Biochemist: The target is an anti-sigma factor antagonist from Actinomycetota: MTLELKEAEYNSCLVISIFGEVDMGSSPQLRTKIIRSVNEGHVNLILDLTSVDFLDSAGLGTIIGALRRVRSQNGDLLLVCPEERIQSIFMLCDLDKVFKFYLTSNEAVDAYKGINSL

The starting binder is a nanobody, numbered sequentially along its chain: QVQLVESGGGLVQAGGSLRLSCAASGSISNILAKGWYRQAPGKERELVAAINFDGIIAYADSVKGRFTISRDNAKNTVYLQMNSLKPEDTAVYYCNFRTPTRSGGFYDSERYWGKGTPVTVSS

How does it sit?

Structural biologist: Every structure and binding effect here is computed, not measured. The binder's CDR1 and CDR2 cover a helical stretch of the target, including Glu84, Ser88, Met91 and Leu92. CDR3 pairs backbone to backbone with the target's strand at Phe101, and its Arg98 and Arg111 form salt bridges with target Asp94 and Asp96.

Biochemist: What does the binder mutation Phe106Arg do in CDR3?

Structural biologist: It gives a predicted gain. Arginine lies against target Lys100 and Tyr102 as phenylalanine does, so an aromatic ring seems unnecessary. Nearby, binder Arg102 gains a salt bridge to target Glu107, and binder Tyr107 reaches target Glu84 and Gln87, so the benefit may come from the loop settling differently. This mutant becomes the parent sequence.

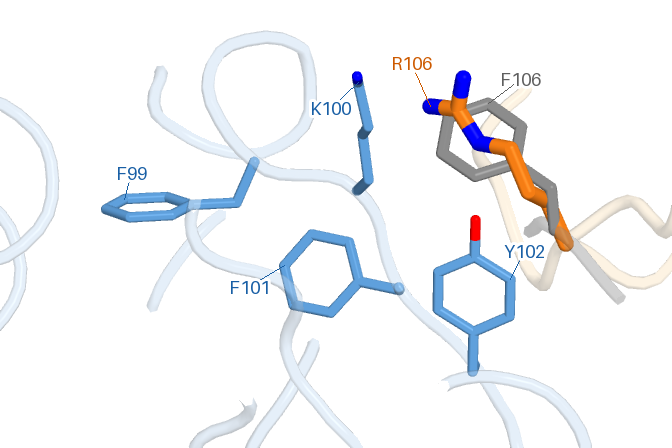
Phe106Arg beside target Lys100 and Tyr102, with the old side chain gray, the new one orange and target residues blue. Each close-up shows one of several predicted models, with close polar atoms joined by dashes; the text goes by what most predictions agree on, which may be fewer bonds.

Biochemist: And Ile51Phe with Ala58Asn, in CDR2?

Structural biologist: That mutant scores far below the parent sequence. Originally, Ala58 rests on target Leu92 and Ile51 only grazes it. The mutant has no reliable predicted placement, so contacts cannot explain the loss or assign it to either mutation.

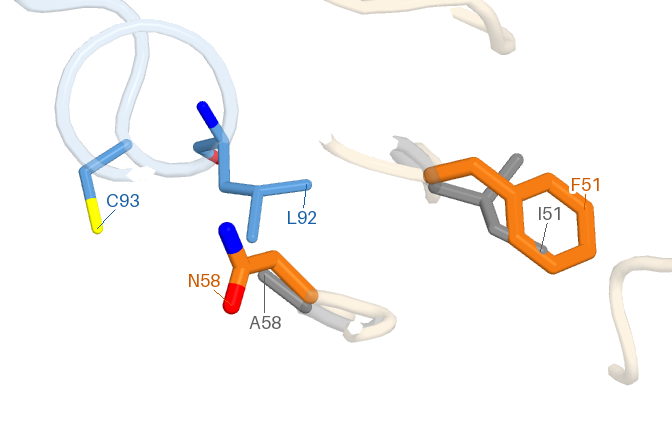
Ile51Phe and Ala58Asn, overlaid on the parent sequence's pose, near target Leu92 and Cys93.

Biochemist: What about Leu32Met in CDR1?

Structural biologist: Computed binding goes down. Methionine keeps leucine's contacts with target Glu84 and Met91 and adds Ser88, but binder Ala33 loses Met91, and binder Tyr107 trades its hydrogen bond to Glu84 for one to Gln87. Leucine's compact, branched shape may fit better, and it stays.

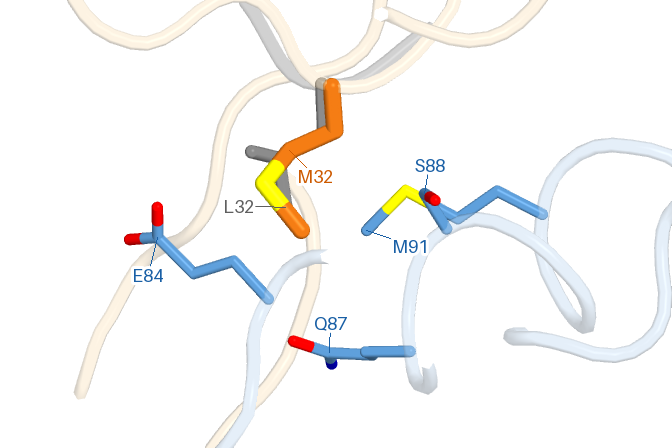
Leu32Met with target Glu84, Gln87, Ser88 and Met91.

Biochemist: How does Ser109Thr fare in CDR3?

Structural biologist: It is predicted to bind more tightly. Threonine keeps the hydrogen bond to target Asp96 and, although a backbone hydrogen bond to Lys97 goes, now presses against Met91 and Asp96. Binder Tyr107 also gains a backbone hydrogen bond to target Gln87. The extra methyl plausibly fills space while the hydroxyl keeps its partner. Thr109 joins the parent sequence.

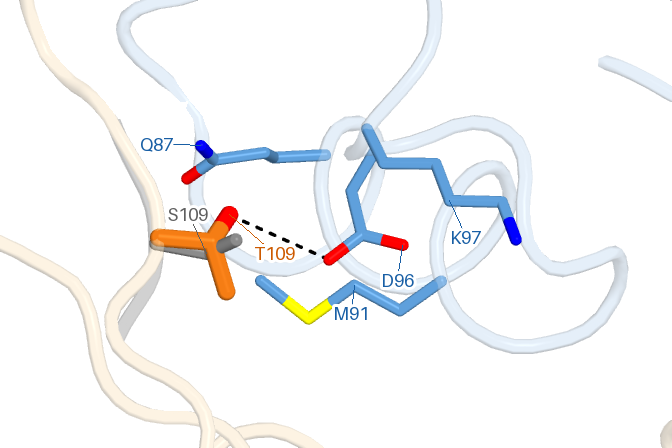
Ser109Thr with target Gln87, Met91, Asp96 and Lys97.

Biochemist: Suppose Ala33Val in CDR1 comes with Arg98Lys and Tyr107Phe in CDR3?

Structural biologist: Together they are predicted to be beneficial, and all three carry forward. Valine extends alanine's contact with target Met91 to Ser88 and Leu92, suiting this largely nonpolar patch. Lys98 keeps the salt bridge to target Asp94 but loses Asp96 and the hydrogen bond to Met91's backbone. Phe107 gives up target Glu84, Tyr102 and Leu103, picks up Met91, and stays paired with Phe101. Binder Gly105 adds a backbone pairing with target Leu103. No single mutation can take the credit.

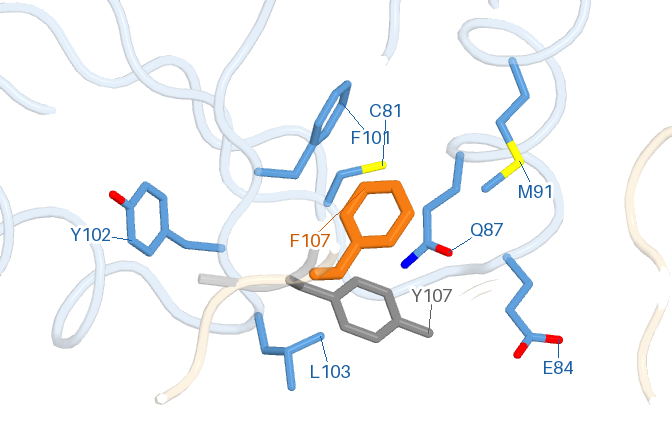
Tyr107Phe with target Glu84, Gln87, Met91 and Phe101.

Biochemist: What happens with Phe53Ile in CDR2?

Structural biologist: It is predicted to be neutral. Phenylalanine lies across target Glu84, Arg85 and Ser88, while isoleucine reaches only Arg85, suggesting that the ring's wider coverage adds little. The parent sequence keeps Phe53.

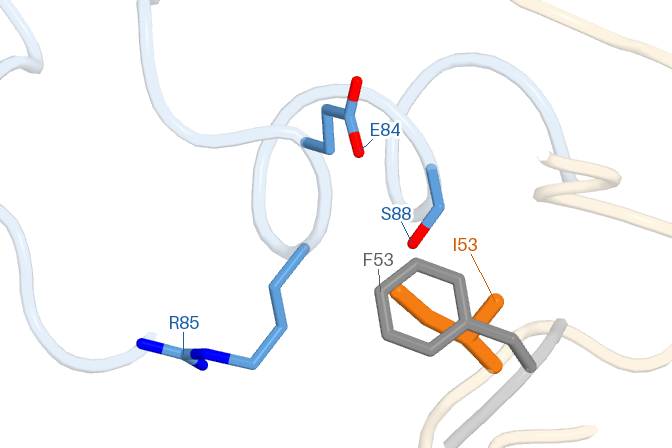
Phe53Ile with target Glu84, Arg85 and Ser88.

Biochemist: And Val33Leu in CDR1 with Ile51Lys in CDR2?

Structural biologist: There is a large predicted loss, so neither is kept. Leucine holds target Met91 and Leu92 but loses Ser88, and lysine, like isoleucine, only brushes Leu92. Binder Gly105 loses its backbone pairing, though salt bridges appear elsewhere. The contacts hardly explain so large a drop. Position 51 usually faces a nanobody's core, where a charge could be costly, but the mutations are not separated.

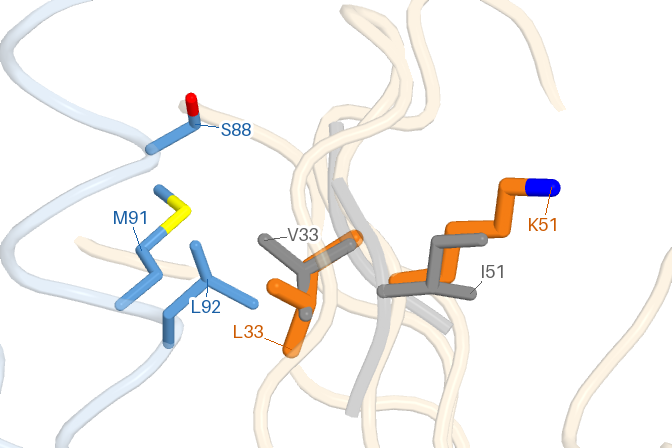
Val33Leu and Ile51Lys with target Ser88, Met91 and Leu92.

Biochemist: How about Leu32Tyr with Phe53Glu, across those same loops?

Structural biologist: This mutant is predicted to bind more weakly and is set aside. Tyrosine keeps leucine's partners, target Glu84 and Met91, but glutamate holds none of phenylalanine's, and binder Asn30 loses its hydrogen bond to Glu84. An added acid near Glu84 could be unfavorable, as could the bulk at position 32.

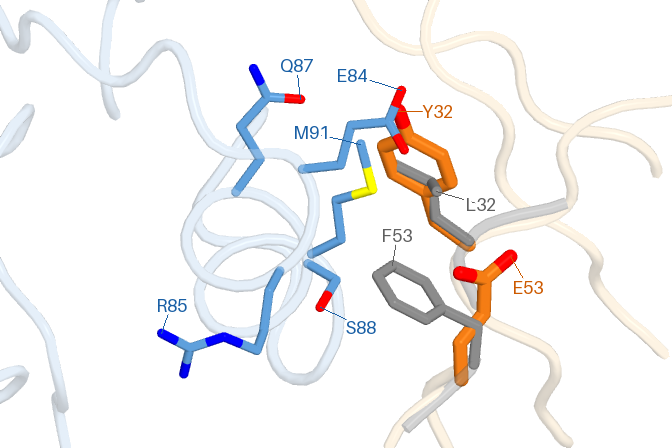
Leu32Tyr and Phe53Glu with target Glu84, Arg85, Ser88 and Met91.

Biochemist: What does Ala50Pro do in CDR2?

Structural biologist: Computed binding is about unchanged. Both small, nonpolar residues sit against target Leu92, and a regained contact between the binder's framework Leu47 and target Cys93 brings no evident advantage. Ala50 stays.

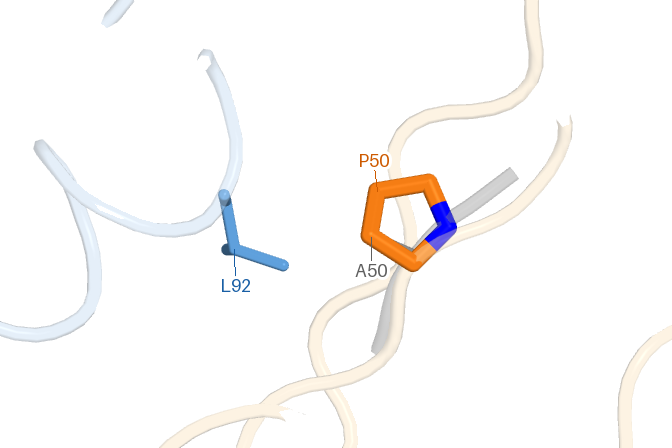
Ala50Pro with target Leu92.

Biochemist: And Phe107Lys with Asp108Trp, in CDR3?

Structural biologist: The pair scores above the parent sequence and replaces it. Lys107 gives up phenylalanine's contact with target Met91 but keeps the Phe101 backbone pairing, lies along Phe101, Tyr102 and Leu103, and hydrogen-bonds to Gln87 and the backbone of Cys81 and Pro82. A long chain ending in an amine suits an aromatic surface bordered by carbonyls. Asp108 has no stable contact, and tryptophan only skims target Gln87. Lysine looks the likelier contributor, but removing an acid near an acidic surface could also help.

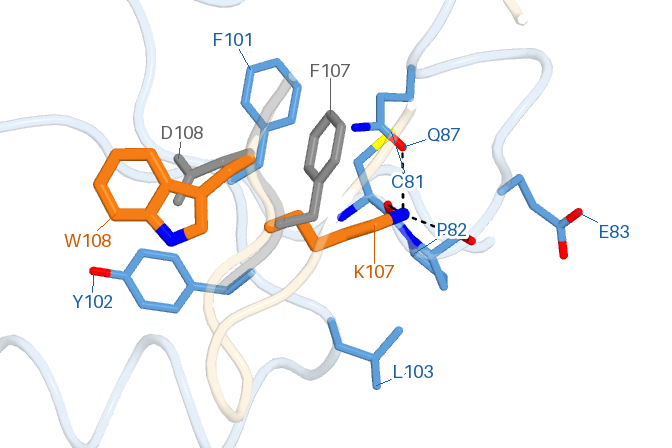
Phe107Lys and Asp108Trp with target Cys81, Pro82, Gln87 and Phe101.

Biochemist: What about Asn30His with Leu32Phe, in CDR1?

Structural biologist: They are predicted to be deleterious, so neither carries forward. Histidine loses asparagine's hydrogen bond to target Glu84, while phenylalanine touches the same Glu84, Ser88 and Met91 that leucine now does. Binder Asp54 gains a salt bridge to target Arg85, but binder Lys107 slips off target Leu103. The lost hydrogen bond or the larger ring could be responsible.

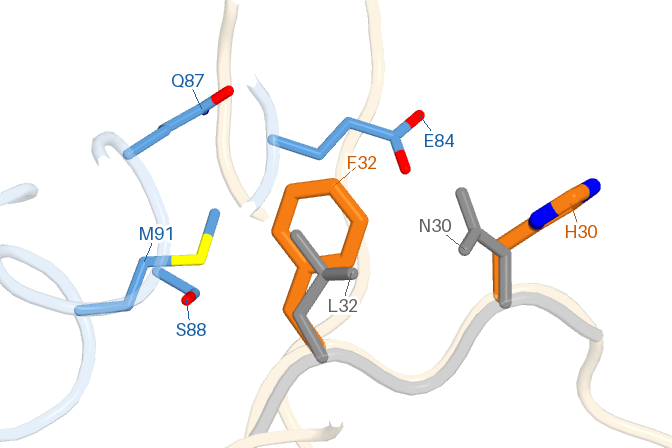
Asn30His and Leu32Phe with target Glu84, Ser88 and Met91.

Biochemist: How do Arg106Tyr and Arg111Lys fare in CDR3?

Structural biologist: Computed binding goes down, and both arginines stay. Tyrosine keeps the contacts with target Lys100 and Tyr102. Arg111 bridges target Asp94 and Asp96, despite lying against the like-charged Lys97, whereas lysine holds only Asp96. Binder Lys98 picks up Asp96 and Met91's backbone without rescuing the mutant. Arginine's broad tip may span two acids better, though restoring a ring at 106 could also cost something.

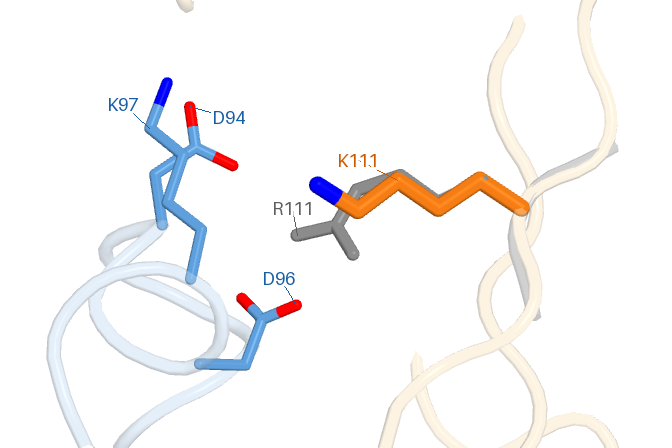
Arg111Lys with target Asp94, Asp96 and Lys97.

Biochemist: And Asp54Asn in CDR2?

Structural biologist: It scores about level with the parent sequence, which stands. Either side chain leans on target Arg85 without a salt bridge, so the charge appears dispensable. Binder Asn52 adds packing with target Ser88, to no clear effect.

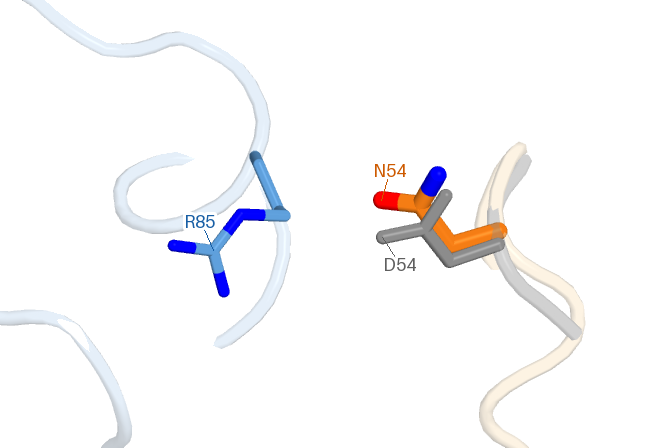
Asp54Asn with target Arg85.

Biochemist: What does Ala58Glu do in that loop?

Structural biologist: There is no appreciable predicted gain or loss. Alanine now only just reaches target Leu92 and Cys93, while glutamate rests on Cys93. This peripheral position seems to have room for a larger, charged residue, but Ala58 is retained.

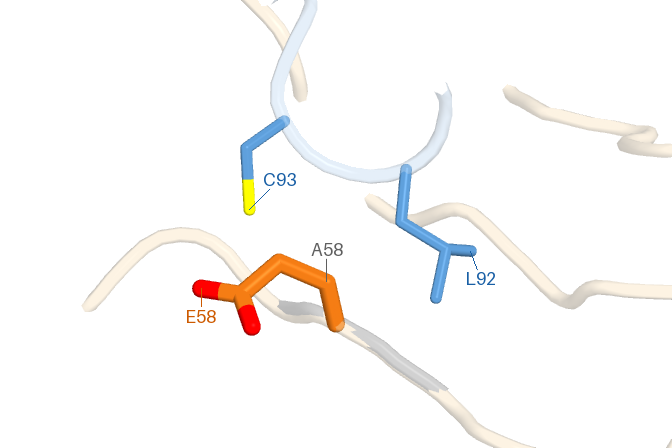
Ala58Glu with target Leu92 and Cys93.

Biochemist: And Ile51Thr, also in CDR2?

Structural biologist: It is predicted to be neutral and is not adopted. Both residues scarcely meet target Leu92, and binder Phe53 loses target Ser88 with little consequence. Threonine shares isoleucine's beta branching, whereas both mutants with phenylalanine or lysine here score far lower. That hints at a role in the binder's own structure, though each carries a second mutation.

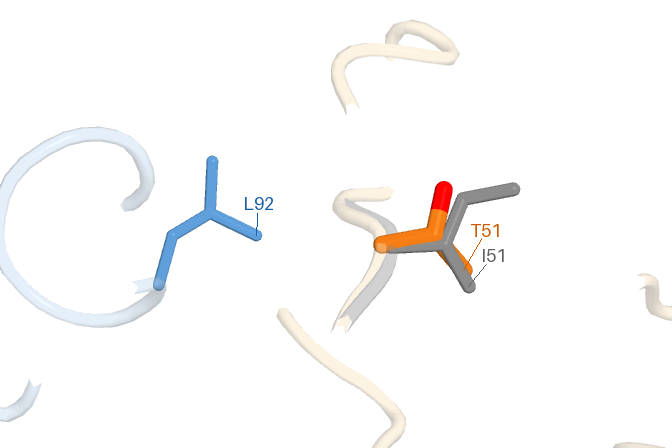
Ile51Thr with target Leu92.

Biochemist: Which design is best overall?

Structural biologist: The one carrying Ala33Val, Arg98Lys, Phe106Arg, Tyr107Lys, Asp108Trp and Ser109Thr. It scores far above the start, with a confidently predicted interface.

Its sequence is: QVQLVESGGGLVQAGGSLRLSCAASGSISNILVKGWYRQAPGKERELVAAINFDGIIAYADSVKGRFTISRDNAKNTVYLQMNSLKPEDTAVYYCNFKTPTRSGGRKWTERYWGKGTPVTVSS

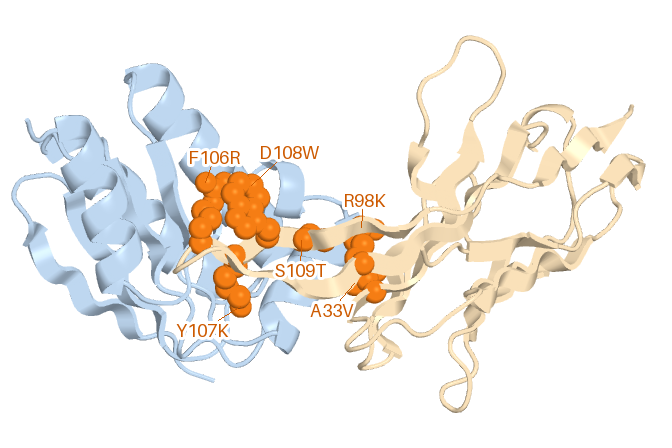
The final complex, with the target pale blue, the binder pale orange and side chains that differ from the start as orange spheres.

Biochemist: So what does this target want from a binder?

Structural biologist: The predictions favor compact nonpolar side chains around target Met91 and Leu92, supplied by binder Leu32, Val33, Ala50 and Ile56, with Asn30 and Asn52 hydrogen-bonding to target Glu84 and Ser88. Target Asp94 and Asp96 suit positive charges at binder 98 and 111, alongside hydroxyls from framework Tyr37 and CDR3 Thr109. Along the target's Lys100 to Leu103 stretch, the favored designs pair backbones through binder 105 and 107, with long, basic side chains at 106 and 107.

Binder positions 53, 54 and 58 tolerate some change without a predicted gain. The predictions argue against replacing Leu32 with methionine and, less certainly because the mutations come in pairs, against aromatics at 32, leucine at 33, bulk or charge at 51, an acid at 53, and giving up Asn30 or Arg111.